The target was phosphoheptose isomerase from Verrucomicrobiota.

Target sequence: MSASESIEFNQLITDATRAIETVRELEPACLDAVGLIETTLKFGGKVMACGNGGSAADASHFTTELLCRFENDRRALAAIALTQDGGFMTACGNDYSFEDLFSRQIDGLGREGDVLVVMSTSGNSPNVIKAIHSAKHLGVKTIALLGRDGGNAKGLADVELIVPVRSTARIQEGHKVIIHILCRLLEKRLFG

Starting binder: FSLDLLKTPEGRRRLRRAFWAYILSRRKKSKSEGARDGRALFASYSEEERAAIRRAYEEFRKQ

Predicted structure:
């Protein structure tokens, strides 16, 4: 192993740790996000989640932790990721546009009282921005996990959780910590 | 505002809306559209209504 590889290995750990530490400043917004989701679930609504690439995986991870379980054995919580139906994605991309991938599902599946959680490291993905607008039109509350300066999505969602670093990978590491915090706090509020 | 509103569909919708407005109103530093809308909606209630919403929300959370 070369000295330059060792330096890079350790720098990546340092960068990840710093991205995760920024989450400390997000506590008030995280608790507000928990409150919105708790309220939605207790009133019979559902959580929808979406994002692109690694953030699509994070959206699916989040909804899995709700629908299946996280740490407690408890009833399924209403959650669906808008990132999993490949047939829909190819049809929508072919017949309409990639920009419509999430907004079209929200238009069909979203109901007033639901919550949409979007995840975008840049804040500039057009399909994420369009999803936020569709949700707001329907009376669906929005939570955005963002990175950098929040991009063009900044100011649009009801609650914003911005990991303020540059690297996509490091932002997603911060987003994963946020996801697990949300799941743990929701389980405690809903089930004790 | 009280948890008795949970007994009807209209009451449940009204209570949910009030709880969301209360939650979003606590984000005084945020300039997002949702935080501004939440503050405006919560402020539109009377002082008595706001106090009732806060009490109902805290009771709701314990259930």
């Amino acid at each position: 192993m070369s000295a330059s590889e060792s330096i890079e290995f350790n720098q990546l750990i340092t960068d990840a740790t710093r991205a995760i530490e920024t989450v400390r400043e997000l506590e008030p917004a995280c608790l507000d996000a928990v409150g919105l989701i708790e309220t939605t679930l207790k009133f019979g609504g559902k959580v929808m989640a979406c994002g692109n690439g690694g953030s699509a995986a994070d959206a699916s991870h989040f909804t899995t932790e709700l629908l299946c379980r996280f740490e407690n054995d408890r009833r399924a919580l209403a959650a669906i990721a808008l990132t999993q139906d490949g047939g829909f994605m190819t049809a929508c991309g072919n017949d309409y546009s990639f920009e419509d991938l999430f907004s079209r599902q929200i238009d069909g599946l979203g109901r007033e009282g639901d919550v949409l959680v979007v995840m975008s490291t840049s804040g500039n993905s057009p399909n994420v921005i369009k999803a936020i607008h569709s949700a707001k039109h329907l009376g669906v509350k929005t939570i955005a996990l963002l990175g950098r300066d929040g991009g063009n999505a900044k100011g649009l969602a009801d609650v914003e959780l911005i990991v303020p670093v540059r690297s996509t990978a490091r932002i997603q590491e911060g987003h994963k910590v946020i996801i697990h915090i949300l799941c743990r706090l929701l389980e405690k509020r809903l089930f004790g | 505002f009280s948890l008795d509103l949970l007994k009807t569909p209209e009451g449940r919708r009204r209570l949910r809306r009030a709880f969301w407005a209360y939650i979003l109103s606590r984000r005084k530093k945020s300039k997002s559209e949702g935080a501004r809308d939440g503050r405006a909606l919560f402020a539109s209630y009377s002082e008595e209504e706001r106090a009732a919403i806060r009490r109902a929300y805290e009771e709701f959370r314990k259930q």

All structures, and all verdicts on whether a mutation helped, hurt or preserved binding, were computed rather than measured.

The first step paired R12K with F19L. The binder's Arg12 lay against target Phe43 and hydrogen-bonded to its backbone, while its Phe19 touched target Thr39 and Phe43. Predicted binding was essentially unchanged, so the starting design remained the current lead. Both new side chains still reached Phe43, but the hydrogen bond and the Thr39 contact were gone, suggesting that neither was indispensable.

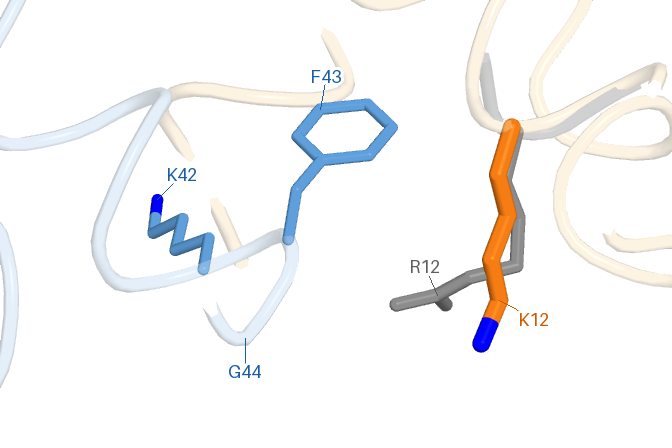
R12K beside target Lys42, Phe43 and Gly44, with the old side chain gray, the new one orange and target residues blue. In every panel, a dashed line is a polar contact in that particular model; some don't hold up in repeat predictions, and the text doesn't count them.

Next, R12Y changed the same arginine, and A35R replaced an alanine that only grazed target Asp158. This variant was a far poorer predicted binder and was dropped. Tyr12 kept both interactions with target Phe43, and Arg35 found no steady partner. Elsewhere, binder Arg16 lost its salt bridge to target Glu112, and binder Glu33 lost its links to target Lys136 and Gly155. Those indirect losses may explain the result, though neither mutation can be singled out.

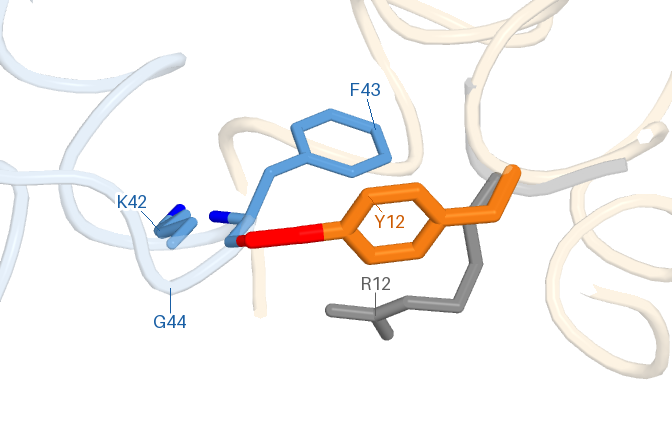
R12Y with target Lys42, Phe43 and Gly44.

L6Y and R16A changed two residues resting on target Phe43, with Arg16 also reaching target Gly113 and Glu112. The pair was computed to be unfavorable. Tyr6 added a hydrogen bond to the backbone of target Lys42, but Ala16 retained only Phe43, and binder Arg12 lost its hydrogen bond. The losses around position 16 plausibly outweighed the new bond.

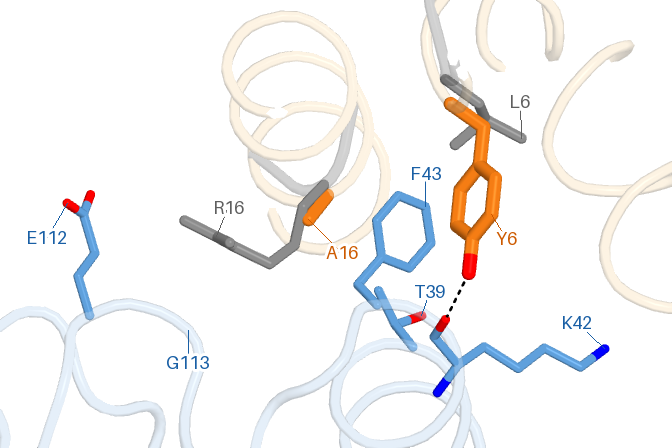
R16A and L6Y among target Thr39, Lys42, Phe43, Glu112 and Gly113.

R16F then replaced that salt-bridging arginine alone, giving a poorer predicted binder than the current lead. The ring packed against target Thr39, Thr40, Phe43 and Gly113 but could not pair with Glu112. Broader packing apparently did not make up for removing a positive charge near this acidic residue.

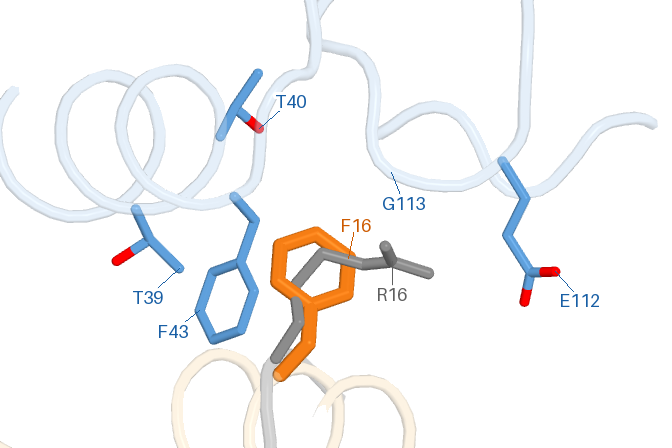
R16F with target Thr39, Thr40, Phe43, Glu112 and Gly113.

In the binder's fourth helix, R61S removed an arginine that sat close to the like-charged target Arg189. The mutation was computed to be neutral and was not kept. Ser61 only brushed target Glu38, Lys42 and Arg189, so any repulsion it relieved was probably minor.

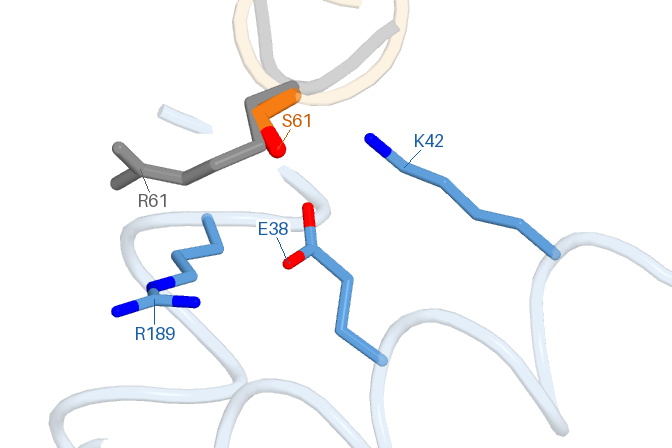
R61S near target Glu38, Lys42 and Arg189.

G34A added a methyl group in the third helix, where the glycine had made faint contact with target Lys136, Ala157 and Asp158. Predicted binding held level, and the current lead stayed. Ala34 settled against Asp158, and binder Trp20 gained a hydrogen bond to the backbone of target Leu36, but the added contacts brought no evident benefit.

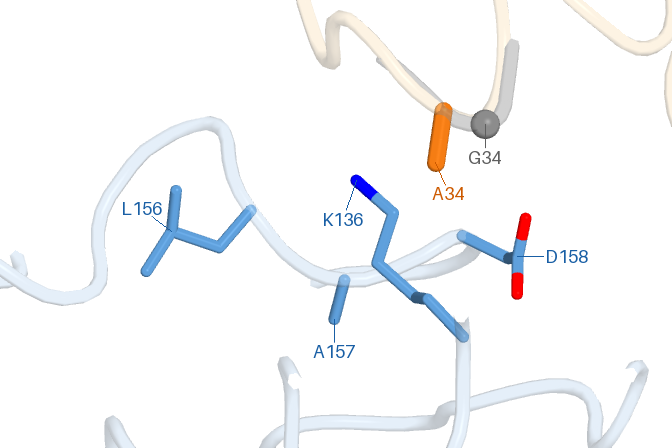
G34A beside target Lys136, Leu156, Ala157 and Asp158.

The following step combined L24H and E33I. Leu24 had packed against target Leu36 and Asp158, while Glu33 had formed a salt bridge with target Lys136 and a backbone-to-backbone hydrogen bond with Gly155. The combination was computed to be strongly unfavorable. The binder could not be placed reliably on the target, leaving no new contacts to interpret. Making a packing residue polar while removing a charge pair may have weakened two anchors at once.

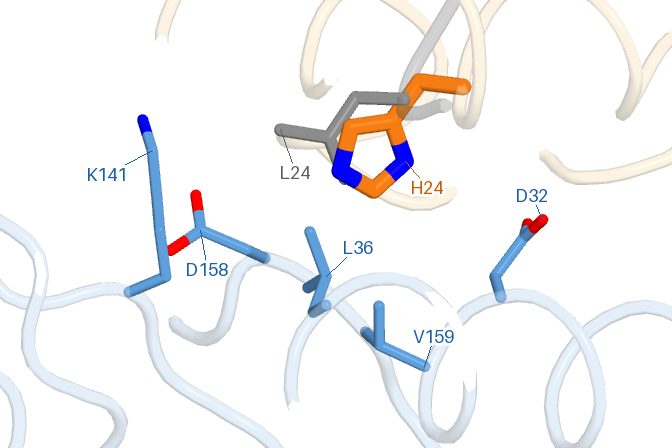
L24H with target Asp32, Leu36, Lys141, Asp158 and Val159.

R16Y and I23R both fell in the second helix, where Arg16 paired with target Glu112 and Ile23 lay across target Asp32, Gly35 and Leu36. A much poorer predicted binder resulted. Tyr16 packed broadly and hydrogen-bonded to target Thr40, but offered no salt bridge. Arg23 bonded to target Thr39 yet kept only Gly35 of the isoleucine's partners, and binder Arg12 came off target Phe43. The new hydrogen bonds seemingly could not repay the lost charge pair and disturbed packing.

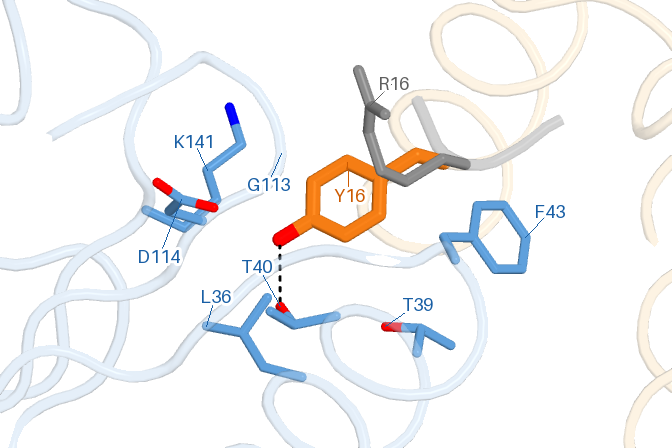
R16Y amid target residues including Thr39, Thr40, Phe43, Gly113 and Lys141.

R27N shortened a loop arginine that touched target Asp32 and Val159, formed a salt bridge with the former and hydrogen-bonded to the backbone of Asp158. The variant was a better predicted binder and became the current lead. Asn27 merely skimmed target Pro28, Ala29 and Asp32, while binder Arg13 gained contact with target Glu112. The contacts do not readily explain the gain, though a smaller residue may have let the binder seat differently.

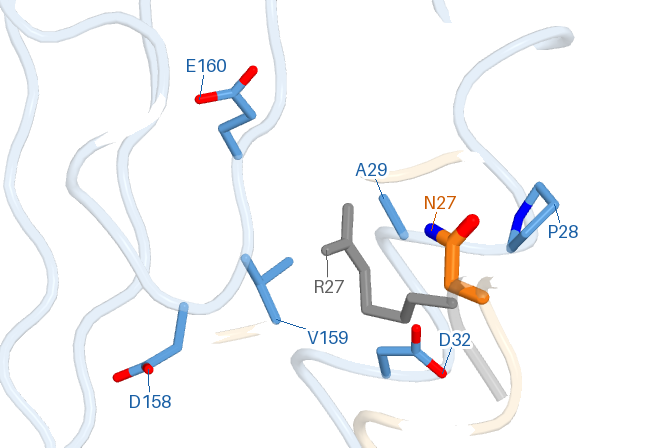
R27N with target Pro28, Ala29, Asp32, Asp158, Val159 and Glu160.

On that background came R16M with G34Y. Arg16 now touched target Phe43 and Gly113 without a steady salt bridge, and Gly34 hardly reached target Ala157 and Asp158. Together the mutations were computed to be unfavorable. Met16 contacted target Phe43, Glu112 and Gly113, and Tyr34 met Asp158. Binder Arg17 picked up a salt bridge to Glu112, but binder Glu33 lost its own to target Lys136, which may have contributed to the decline.

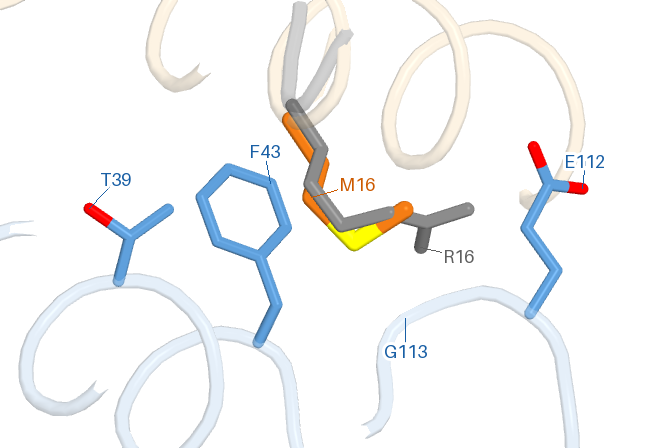
R16M beside target Thr39, Phe43, Glu112 and Gly113.

L15G removed a side chain that leaned on target Phe43. This made a poorer predicted binder. Gly15 scarcely reached the ring, and binder Phe19 lost contact with target Thr39. Reduced hydrophobic cover is a likely cause, perhaps compounded by glycine's tendency to loosen a helix.

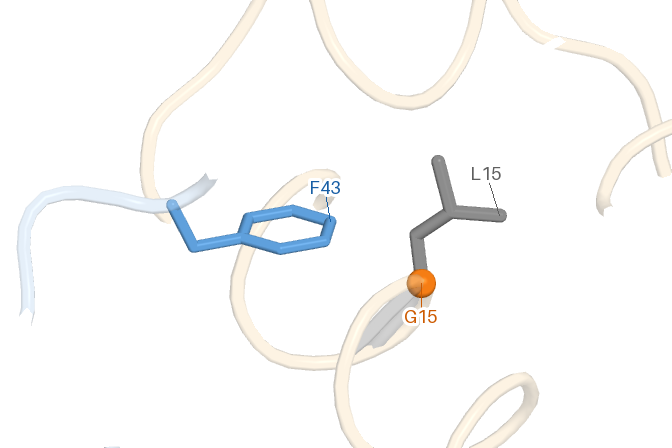
L15G next to target Phe43.

R16A was then tried by itself, trimming the arginine that lay on target Phe43 and Gly113. It was computed to be unfavorable. Ala16 kept only Phe43, while binder Arg12 lost its hydrogen bond and binder Arg13 left target Glu112. Even without a steady salt bridge, the long, positive side chain seemed to support its neighbors' contacts.

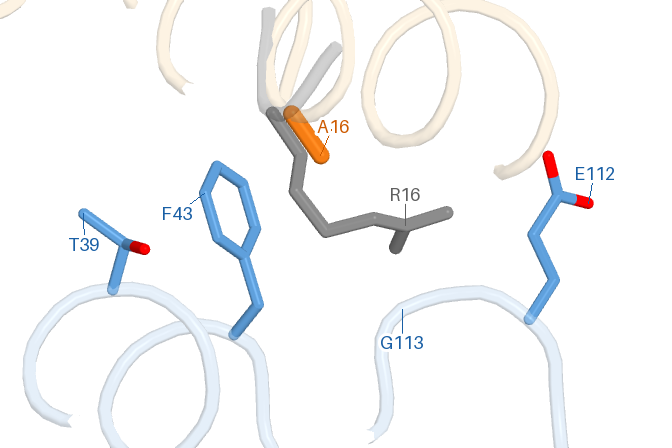
R16A with target Thr39, Phe43, Glu112 and Gly113.

I23S put a small polar residue where isoleucine had covered target Asp32, Gly35 and Leu36. The result was a far poorer predicted binder. Ser23 made only glancing contact with them, and the binder's Phe19 and Leu24 lost target Thr39 and Asp158, respectively. Because Gly35 has no side chain, it probably leaves a hollow in the target helix that a bulky nonpolar residue fills well.

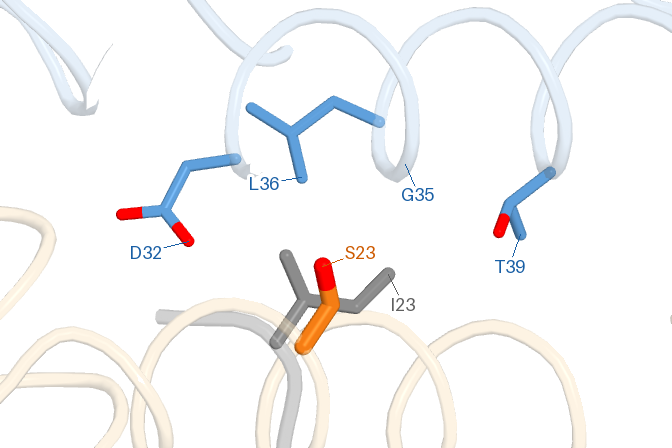
I23S facing target Asp32, Gly35, Leu36 and Thr39.

One position along, L24P replaced the leucine resting on target Leu36 and Asp158. This was computed to be highly unfavorable. Pro24 lost both partners and only grazed target Asp32. Proline also lacks the backbone amide hydrogen that a helix uses, so local distortion may have added to the cost.

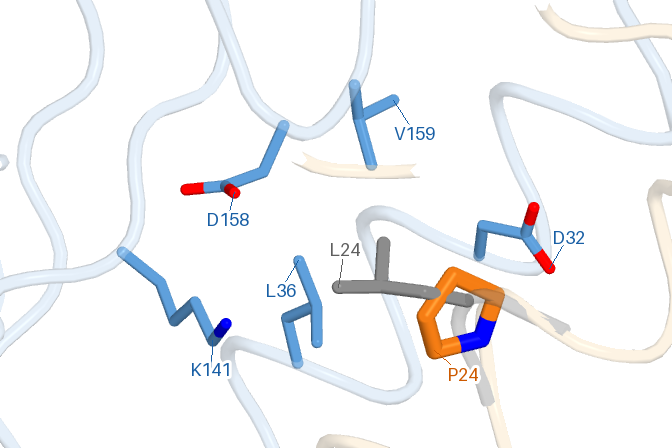
L24P near target Asp32, Leu36, Lys141, Asp158 and Val159.

S32T altered a binder loop serine that touched target Gly155 and hydrogen-bonded to the backbone of Ala157 and Asp158. The mutation was computed to be favorable and joined R27N in the current lead. Thr32 kept the Gly155 contact and the Asp158 bond, gave up the Ala157 bond and newly packed against target Glu160. Its extra methyl group likely improved the fit while the hydroxyl remained available for bonding.

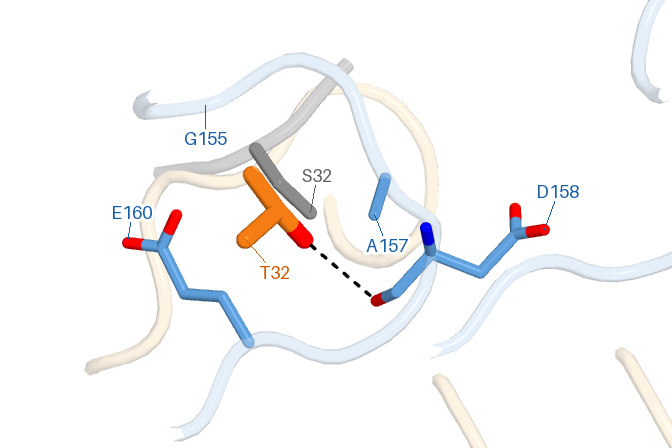
S32T with target Gly155, Ala157, Asp158 and Glu160.

D37E lengthened a third-helix aspartate that had no consistent contact with the target. It made little difference to predicted binding and was not carried forward. Glu37 came near the like-charged target Asp158, so the extra reach apparently found nothing useful.

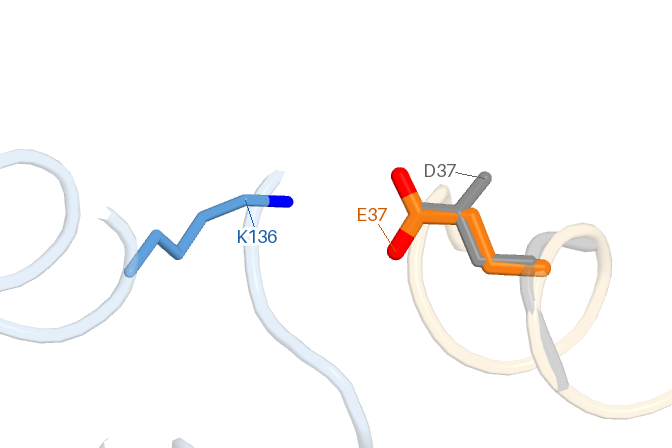
D37E shown with target Lys136.

Y57A and R61Y were made together in the fourth helix. Tyr57 had lightly touched target Gly35, Glu38, Thr39 and Arg189. Arg61 by now formed a salt bridge with target Glu38, lay against Arg189 and bonded through its backbone to Lys42. The variant was a comparable predicted binder, leaving the current lead in place. Ala57 made no lasting contact, while Tyr61 packed against Glu38 and Thr39, hydrogen-bonded to the latter and kept the Lys42 bond. As with serine, position 61 appeared tolerant.

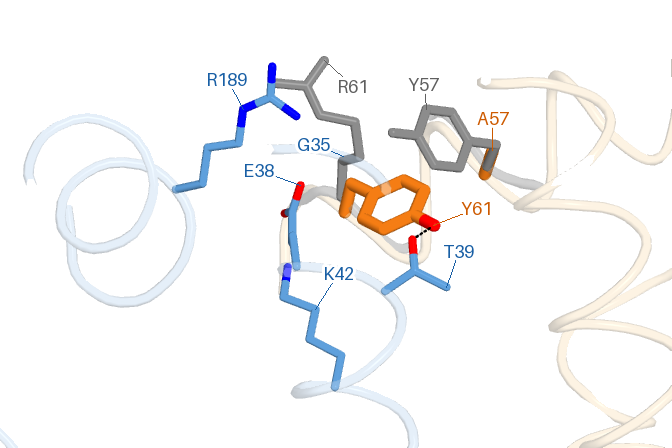
R61Y and Y57A beside target Gly35, Glu38, Thr39, Lys42 and Arg189.

Another step paired W20N with Q63L. Trp20 had spanned target Leu36, Thr39, Gly113 and Lys141, and the backbone of Gln63 had hydrogen-bonded to target Lys42. This gave a better predicted binder, and both mutations were kept. Asn20 retained Leu36 and Lys141, whereas Leu63 hardly touched Lys42. Meanwhile binder Arg16 gained packing against target Glu112, and binder Asn27 bonded to target Asp32. A smaller residue at 20 may have let the helix settle, but neither mutation was tested alone.

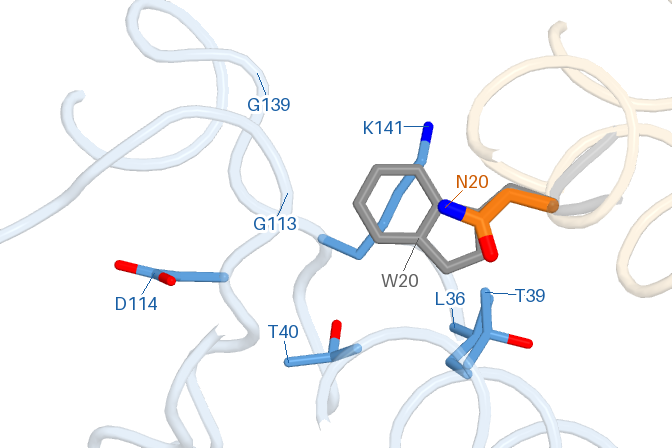
W20N among target residues including Leu36, Thr39, Gly113 and Lys141.

The best design overall carried W20N, R27N, S32T and Q63L, and was a far better predicted binder than the start, with a confidently modelled interface.

Final binder: FSLDLLKTPEGRRRLRRAFNAYILSRNKKSKTEGARDGRALFASYSEEERAAIRRAYEEFRKL

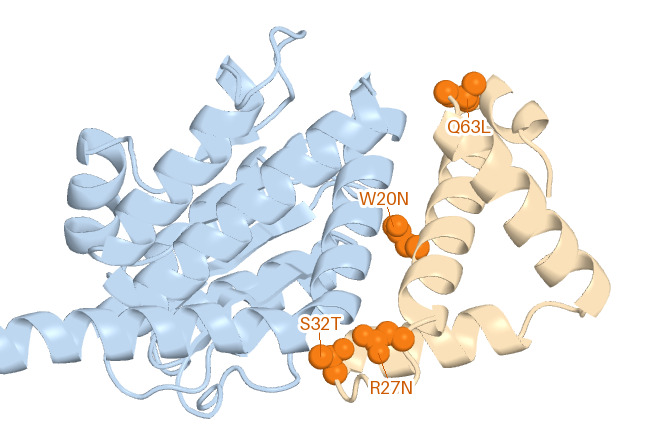
The final complex, with the target pale blue, the binder pale orange and side chains that differ from the start as orange spheres.

For this target, the predictions favored nonpolar cover along the helix bearing Gly35, Leu36 and Phe43. The binder's Ile23, Leu24 and Leu15 had the clearest support, and its Leu6, Phe19 and Phe60 also surrounded Phe43. Binder position 16 did best as a long, positive arginine near target Glu112. Along the target loop from Gly155 to Asp158, the favored arrangement was a threonine at binder position 32, followed by a glutamate paired with target Lys136, though that glutamate was never changed alone.

Bigger was not always better: the predictions preferred asparagine to arginine at binder position 27 and, alongside Q63L, to tryptophan at 20. Binder positions 37, 57 and 61 looked permissive. The choices to avoid were glycine at 15, serine at 23, proline at 24 and an uncharged residue at 16, even one that touched more of the target.